# Designing a minibinder against mitochondrial glutaredoxin-5

The target is monothiol glutaredoxin-5 from saccharomyceta: MFSRTAFSALAGQALRPRRNPLLSPRFAQLQKSFLSTETRQAIDKAVASAPVVLFMKGTPETPQCGFSRASIQILGLQGVNPEKFTAFNVLEDEELRAGIKEYSEWPTIPQLYVNKEFVGGTDIMMSMHQDGSLAKLLEEQDVLVPAEGESDGSSSS

The starting binder has 94 residues: MEIRDPGFARRARRHLREAERLAPRHGDEARNLFLMVYLHAEYEEELERLLREAGVPEREIDDVIFNGRAYFEGDDAYATLRYRGREFRLRFRQ

Computed backbone of the complex, before any changes:
């Protein structure tokens, strides 16, 4: 039984004192640059690492929240090709967890990207799953498991 | 339970418009989910604390929120969460 989380996760982050009310325009500009260049570049690489990328809480094998579990289930039902899919567990990296929300300008986890384009969170995925638009997107982006020997159903697709 | 947040309904409506742009062919159930997910994102710690104090196991908290109901009434937003026959009502008011 090996755990990479046995490292001291109790490195105490002292409670931040209340924000100093003496903010200047220079400090306001620094706050607008919340997402560091290094973090943005790392997220760019993560989003580009596979045609289908999911930022989630936990892993596809062990989702750590109901929203992430639902997202993984939807991708499985859609038949996303596992060779074209990668997930990132935001619980392993707090900078990633905060950064991905700023990167997408979307406040929730999980987040789905298809061919580097942000699609949405669990709520969007469920809506698109129910109305068929997710299946259409995934088929158009060529990220589904090939239908070997089954292409002659209703079309030459 | 009442939470004073004069701008909450406006911000929630903005998020709803953004979600509807991403999912333009959504139904009423999807619209409700957009609101519940946003509400959780805005009040994550408060909602999770409320549910933990009510005895909801950690692993079920997001599912309870996921299945909640939300709506607007004027400048106020309302949500109802349910767990094992118990009901938790929230109002986000001016």
């Amino acid at each position: 039984m090996f755990s990479r989380t046995a490292f001291s996760a109790l490195a105490g982050q002292a409670l931040r004192p209340r924000r100093n009310p003496l903010l200047s325009p220079r400090f306001a500009q620094l706050q607008k640059s919340f997402l560091s260049t290094e973090t943005r570049q790392a997220i760019d690489k993560a989003v580009a690492s596979a045609p289908v990328v999911l930022f989630m809480k936990g892993t596809p094998e062990t989702p750590q929240c109901g929203f992430s579990r639902a997202s993984i289930q939807i991708l499985g039902l859609q038949g996303v090709n596992p060779e074209k899919f990668t997930a990132f567990n935001v619980l392993e990296d707090e900078e990633l967890r905060a950064g991905i929300k700023e990167y997408s300008e979307w406040p929730t986890i999980p987040q789905l990207y298809v061919n580097k384009e942000f699609v949405g969170g669990t709520d969007i995925m469920m809506s698109m799953h129910q109305d068929g638009s997710l299946a259409k997107l995934l088929e158009e982006q060529d990220v589904l498991v090939p239908a070997e020997g089954e292409s002659d159903g209703s079309s030459s697709s | 339970m009442e939470i004073r947040d004069p701008g909450f309904a406006r911000r929630a409506r903005r998020h709803l418009r953004e979600a509807e742009r991403l999912a333009p062919r959504h139904g009423d159930e999807a619209r409700n989910l957009f609101l519940m997910v946003y509400l959780h994102a805005e009040y994550e710690e408060e909602l999770e604390r409320l549910l933990r104090e009510a005895g909801v196991p950690e692993r079920e908290i997001d599912d309870v929120i996921f299945n909640g109901r939300a709506y607007f009434e004027g400048d106020d937003a309302y949500a109802t969460l349910r767990y094992r026959g118990r009901e938790f009502r929230l109002r986000f008011r001016q």

On the target, Phe67 offers a hydrophobic surface beside the loop containing Trp106, Pro107 and Thr108. A helix carrying Asp123, Ile124 and Met126 borders them, and Lys57, Arg69 and Arg97 supply positive charge.

Every structure here is modeled, and every binding outcome is a prediction from that model, not a measurement. Each design changes the template, meaning the best binder so far, and is compared with it.

## 1. Ala19Trp + Ala23Asn + Phe34Leu

Given these changes, the binder is predicted to bind far worse. No reliable pose emerges. Phe34 originally rests against target Asp123, Ile124 and Ser127, while both alanines only graze the surface. Crowding or lost packing could be responsible, but the changes cannot be separated.

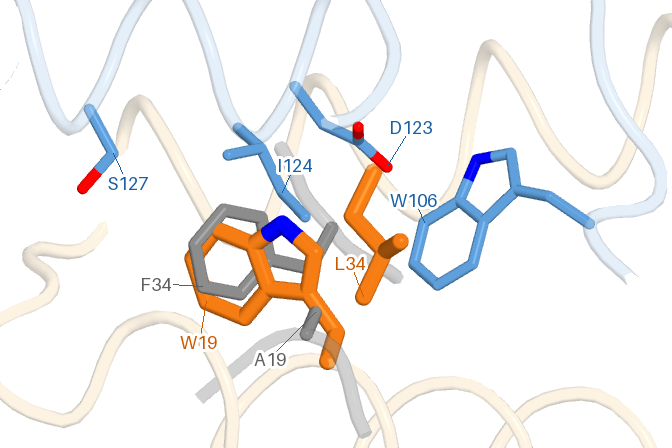
Ala19Trp and Phe34Leu near target Trp106, Asp123, Ile124 and Ser127, with old side chains gray, new ones orange and target residues blue. Each close-up shows one of several predicted models, with close polar atoms joined by dashes; some don't hold up in repeat predictions, and the text doesn't count them.

## 2. Leu22Phe

Leu22Phe appears to impair binding in the model. Both side chains, on helix 1, touch target Trp106 and Ile124. The contacts don't explain the decline, though a rigid ring may fit less comfortably.

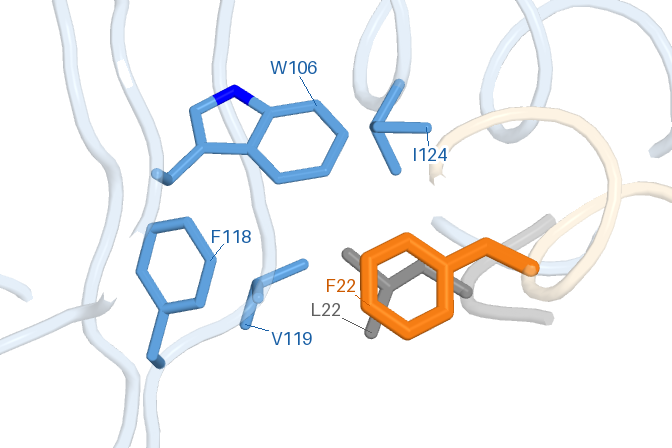
Leu22Phe with target Trp106, Phe118, Val119 and Ile124.

## 3. Leu22Gln + Ala30Ser + Phe66Tyr

These changes sharply decrease predicted affinity, leaving no dependable pose. In the template, Leu22 meets target Trp106 and Ile124, Ala30 brushes Ser127, and Phe66 lies against Phe67 and Met126. All three replacements add polarity, but none can be blamed individually.

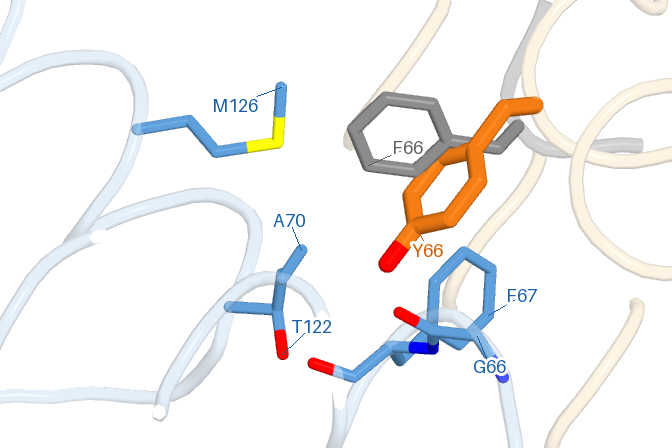
Phe66Tyr with target Gly66, Phe67, Ala70 and Met126.

## 4. Leu22Ile + Arg25Leu + Ala41Ile

With these three changes, the predicted outcome is a steep decline. The model cannot place the binder confidently. Branched side chains replace Leu22 at target Trp106 and Ile124, loop residue Arg25 near target Asp131, and Ala41 at target Thr108. The cause is unresolved.

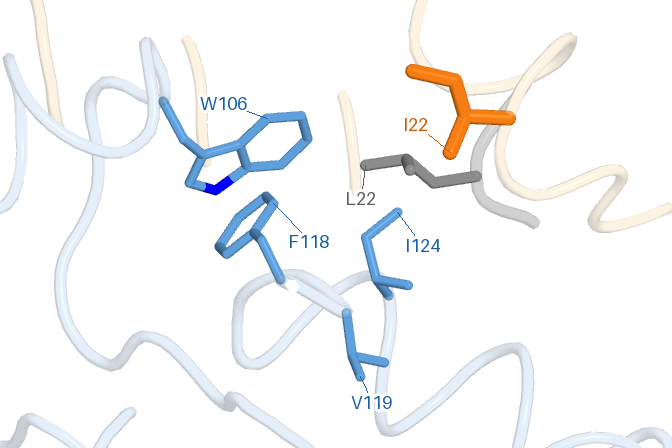
Leu22Ile, laid onto the earlier design's pose, with target Trp106, Phe118, Val119 and Ile124.

## 5. Ala41Thr

Ala41Thr, modeled against the target, loses affinity. This helix 2 position touches target Thr108 before and after, so threonine seems to add bulk and a hydroxyl without finding a new partner.

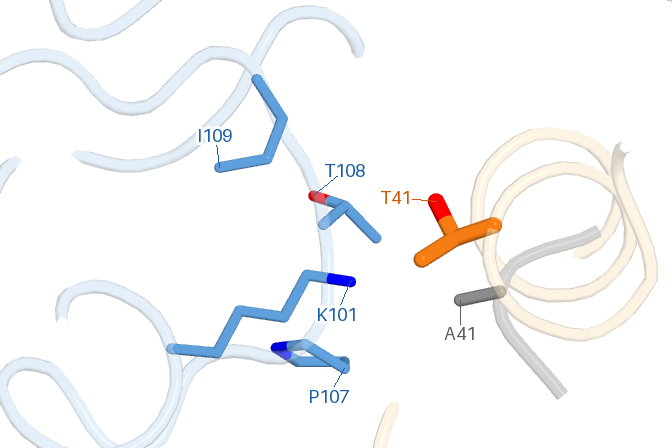
Ala41Thr with target Lys101, Pro107, Thr108 and Ile109.

## 6. Leu22Tyr

Given Leu22Tyr, the binder is predicted to bind worse. Leucine's packing against target Trp106 and Ile124 disappears, and tyrosine makes no consistent contact. Together with Leu22Phe, this suggests that aromatic rings suit the position poorly.

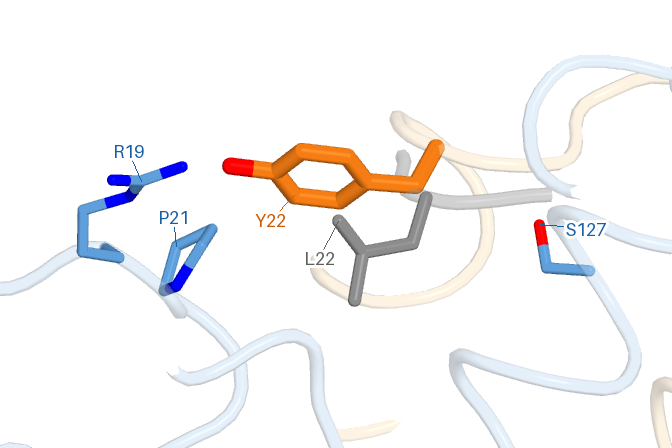
Leu22Tyr, with the old binder laid onto the new pose, and target Arg19, Pro21 and Ser127.

## 7. Ala41Asp

Ala41Asp appears to improve modeled binding greatly. Where alanine only touches target Thr108, aspartate forms salt bridges with target Lys57, Arg97 and Lys101. A carboxylate complements this basic cluster as neutral threonine cannot, which probably explains the gain.

The packing also adjusts: binder Ala19 and Phe34 gain target Trp106, while binder Leu22 and Phe34 leave target Ile124. This design becomes the template.

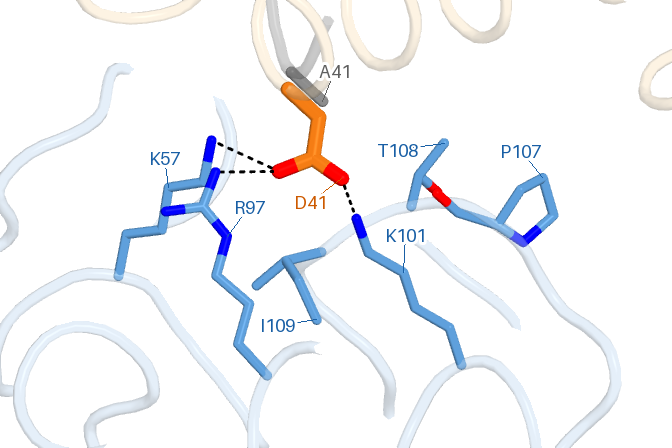
Ala41Asp, with the old binder laid onto the new pose, and target Lys57, Arg97, Lys101 and Thr108.

## 8. Ala19Phe

Ala19Phe decreases the binder's predicted affinity. The ring on helix 1 keeps alanine's contact with target Trp106 and adds Asp123 and Ile124. However, binder Ala23 loses target Ile124 and binder Met36 loses target Phe67, so the added bulk may be displacing other packing.

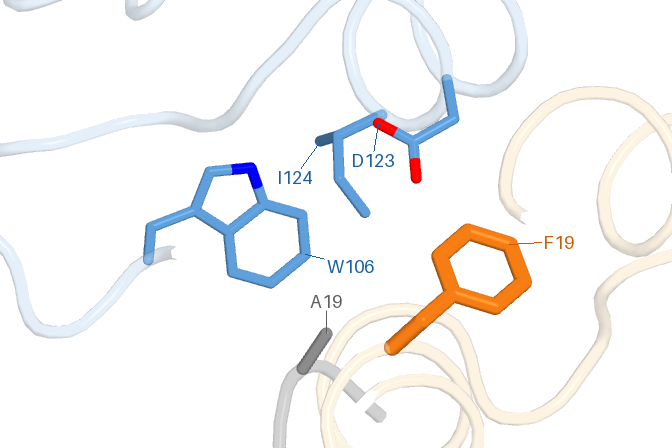
Ala19Phe with target Trp106, Asp123 and Ile124.

## 9. Leu33Tyr

The predicted outcome of Leu33Tyr is a large decline. Leucine, on helix 2, spans target Phe67, Thr122, Asp123 and Met126, but tyrosine retains only the last two. Binder Phe34 also loses target Trp106 and Pro107. The longer, flatter side chain probably seats poorly and disturbs its neighbor.

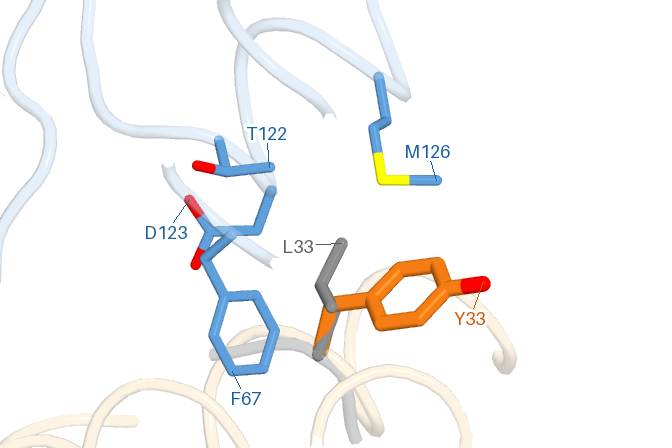
Leu33Tyr with target Phe67, Thr122, Asp123 and Met126.

## 10. Phe66Asp

Phe66Asp shows a large loss in computed affinity. The phenylalanine on helix 4 covers target Gly66, Phe67 and Ala70, whereas aspartate reaches only Phe67. Putting a charge against this nonpolar patch likely costs hydration without a salt bridge in return.

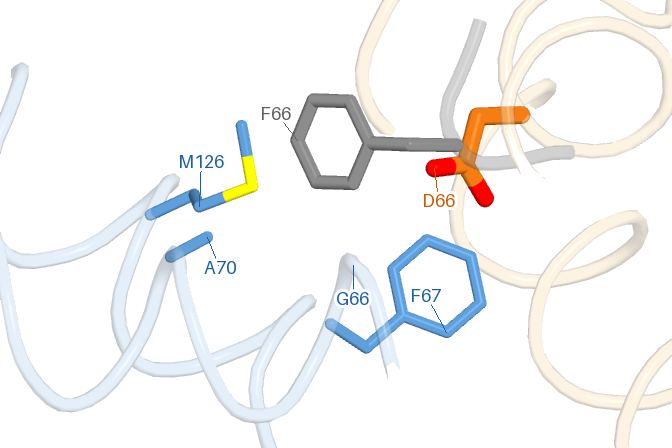
Phe66Asp with target Gly66, Phe67, Ala70 and Met126.

## 11. His40Ile

Given His40Ile, the binder is expected to bind worse. Either residue on helix 2 touches target Phe67, but the pose shifts. Binder Asp41 gains a backbone hydrogen bond with target Lys57, while binder Ala19, Ala23 and Leu33 lose contacts. That rearrangement may outweigh any benefit from a more hydrophobic side chain.

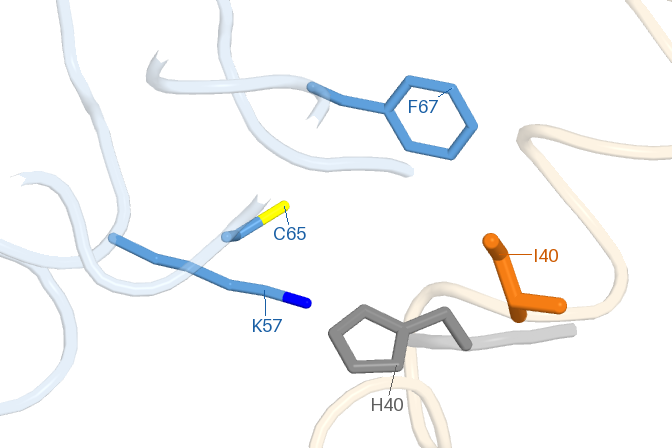
His40Ile with target Lys57, Cys65 and Phe67.

## 12. Ala19Gly + Val37Leu + Phe66Tyr

This combination appears to impair modeled binding. Gly19 loses most of alanine's contact with target Trp106. Leu37, on helix 2, adds target Asp123 to valine's partners, Phe67 and Thr108, and Tyr66 keeps phenylalanine's contacts. Glycine may loosen the helix or leucine may crowd it, but neither effect is isolated.

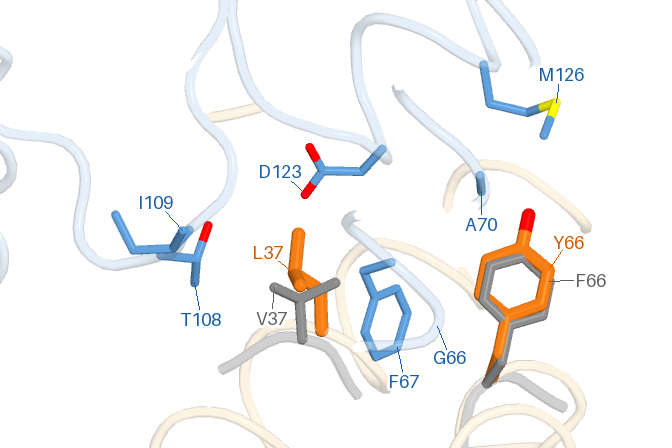
Phe66Tyr and Val37Leu with target Gly66, Phe67, Ala70, Thr108 and Asp123.

## 13. His15Gln + Val37Ala + Glu44Leu

These changes leave predicted affinity about the same. Gln15 still touches target Pro107, and Ala37 still meets target Phe67 and Thr108. Leu44, on helix 3, gives up glutamate's salt bridges to target Lys57 and Arg97, while binder His40 gains a hydrogen bond to that lysine. Those bridges may be dispensable with Asp41 present, or the effects may cancel. The template stays.

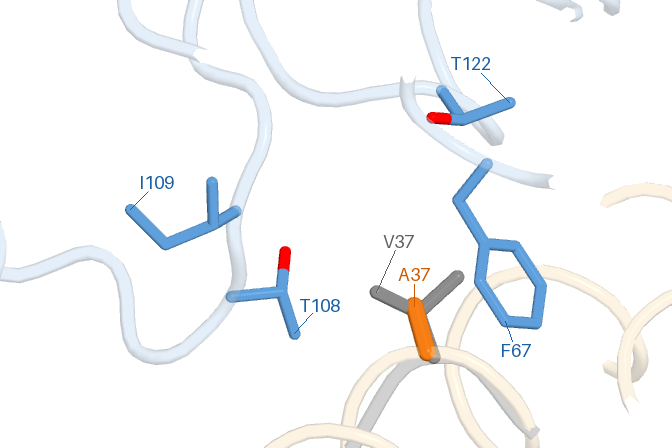
Val37Ala with target Phe67, Thr108, Ile109 and Thr122.

## 14. His15Phe + Leu33Phe + Val37Leu

The predicted outcome here is a steep decline. Phe15 extends from target Pro107 to Trp106 and Thr108, Phe33 keeps leucine's partners, and Leu37 adds target Asp123. Binder Ile65 loses target Phe67. Three larger side chains may overfill the interface, though the contacts identify no single cause.

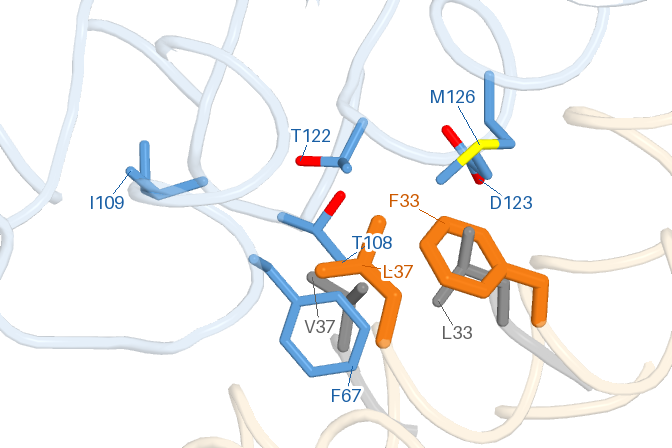
Leu33Phe and Val37Leu with target Phe67, Thr108, Asp123 and Met126.

## 15. Val37Asn

Val37Asn, modeled against the target, gains affinity. Asparagine keeps valine's packing on target Phe67 and Thr108 and adds a hydrogen bond to the backbone of target Ile109. Its amide probably helps by satisfying a polar group that valine cannot. This design becomes the template.

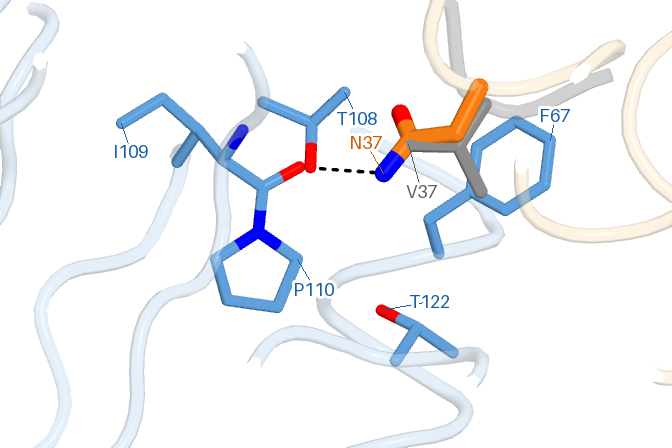
Val37Asn with target Phe67, Thr108, Ile109 and Pro110.

## 16. His15Tyr + Leu22Arg + Phe66Leu

Given these changes, the binder is predicted to bind better. Tyr15 adds target Trp106 to histidine's contact with Pro107. Arg22 leaves target Trp106, lies against Phe118 and Ile124, and hydrogen bonds to the Phe118 backbone. Leu66 keeps target Gly66 and Phe67 but loses Ala70.

Arginine's flexible stem and polar tip may suit this spot better than the rings tried earlier, but the credit belongs to the combination. All three changes enter the template.

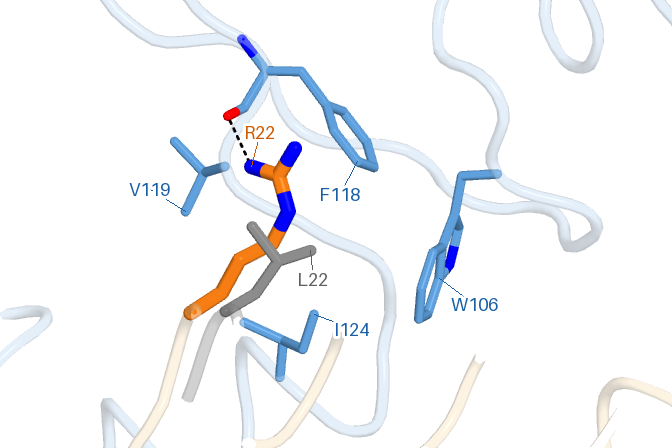
Leu22Arg with target Trp106, Phe118, Val119 and Ile124.

## 17. Phe34Val

Phe34Val appears to impair modeled binding severely. The ring on helix 2 spans target Trp106, Pro107, Thr108 and Asp123, while valine reaches only Asp123. Binder Arg22 also loses its hydrogen bond to target Phe118. The ring likely fills a central space and helps position helix 1.

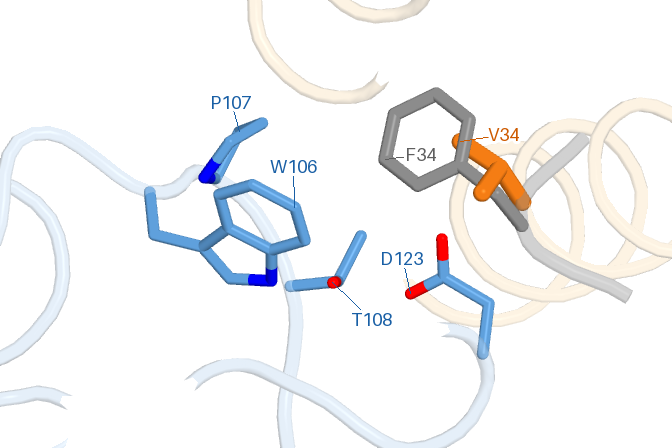
Phe34Val with target Trp106, Pro107, Thr108 and Asp123.

## The final binder

Design 16 is the best overall, carrying His15Tyr + Leu22Arg + Val37Asn + Ala41Asp + Phe66Leu. It is predicted to bind far better than the starting binder, with a confidently modeled interface.

Its sequence is: MEIRDPGFARRARRYLREAERRAPRHGDEARNLFLMNYLHDEYEEELERLLREAGVPEREIDDVILNGRAYFEGDDAYATLRYRGREFRLRFRQ

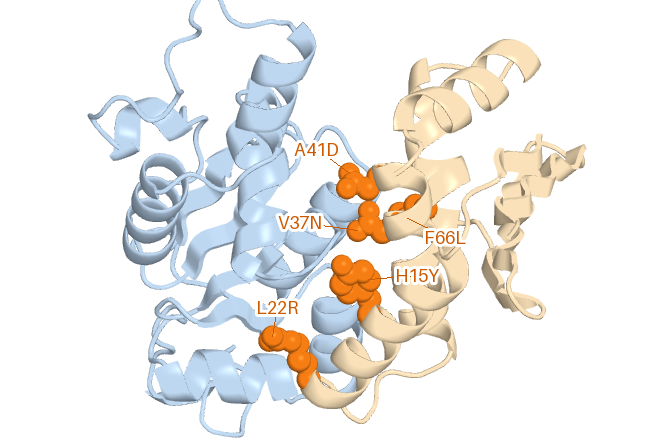
The final complex, with the target pale blue, the binder pale orange and side chains that differ from the start as orange spheres.

## What this target wants

The predictions favor a binder anchored by helix 2. Asp41 faces the target's Lys57, Arg97 and Lys101, and Asn37 bonds to the target's Ile109 backbone. Leu33 packs between target Phe67 and Met126, while Phe34 covers the target's Trp106 loop.

Around that core, they favor a small residue at binder position 19, histidine at 40 and a hydrophobic side chain at 66. Tyr15, Arg22 and Leu66 are supported only as a set.

They disfavor aromatic rings at binder positions 19, 22 and 33, shrinking Phe34, threonine at 41, isoleucine at 40 and negative charge at 66. In these models, matching charges and backbone groups tends to pay off more than adding bulk.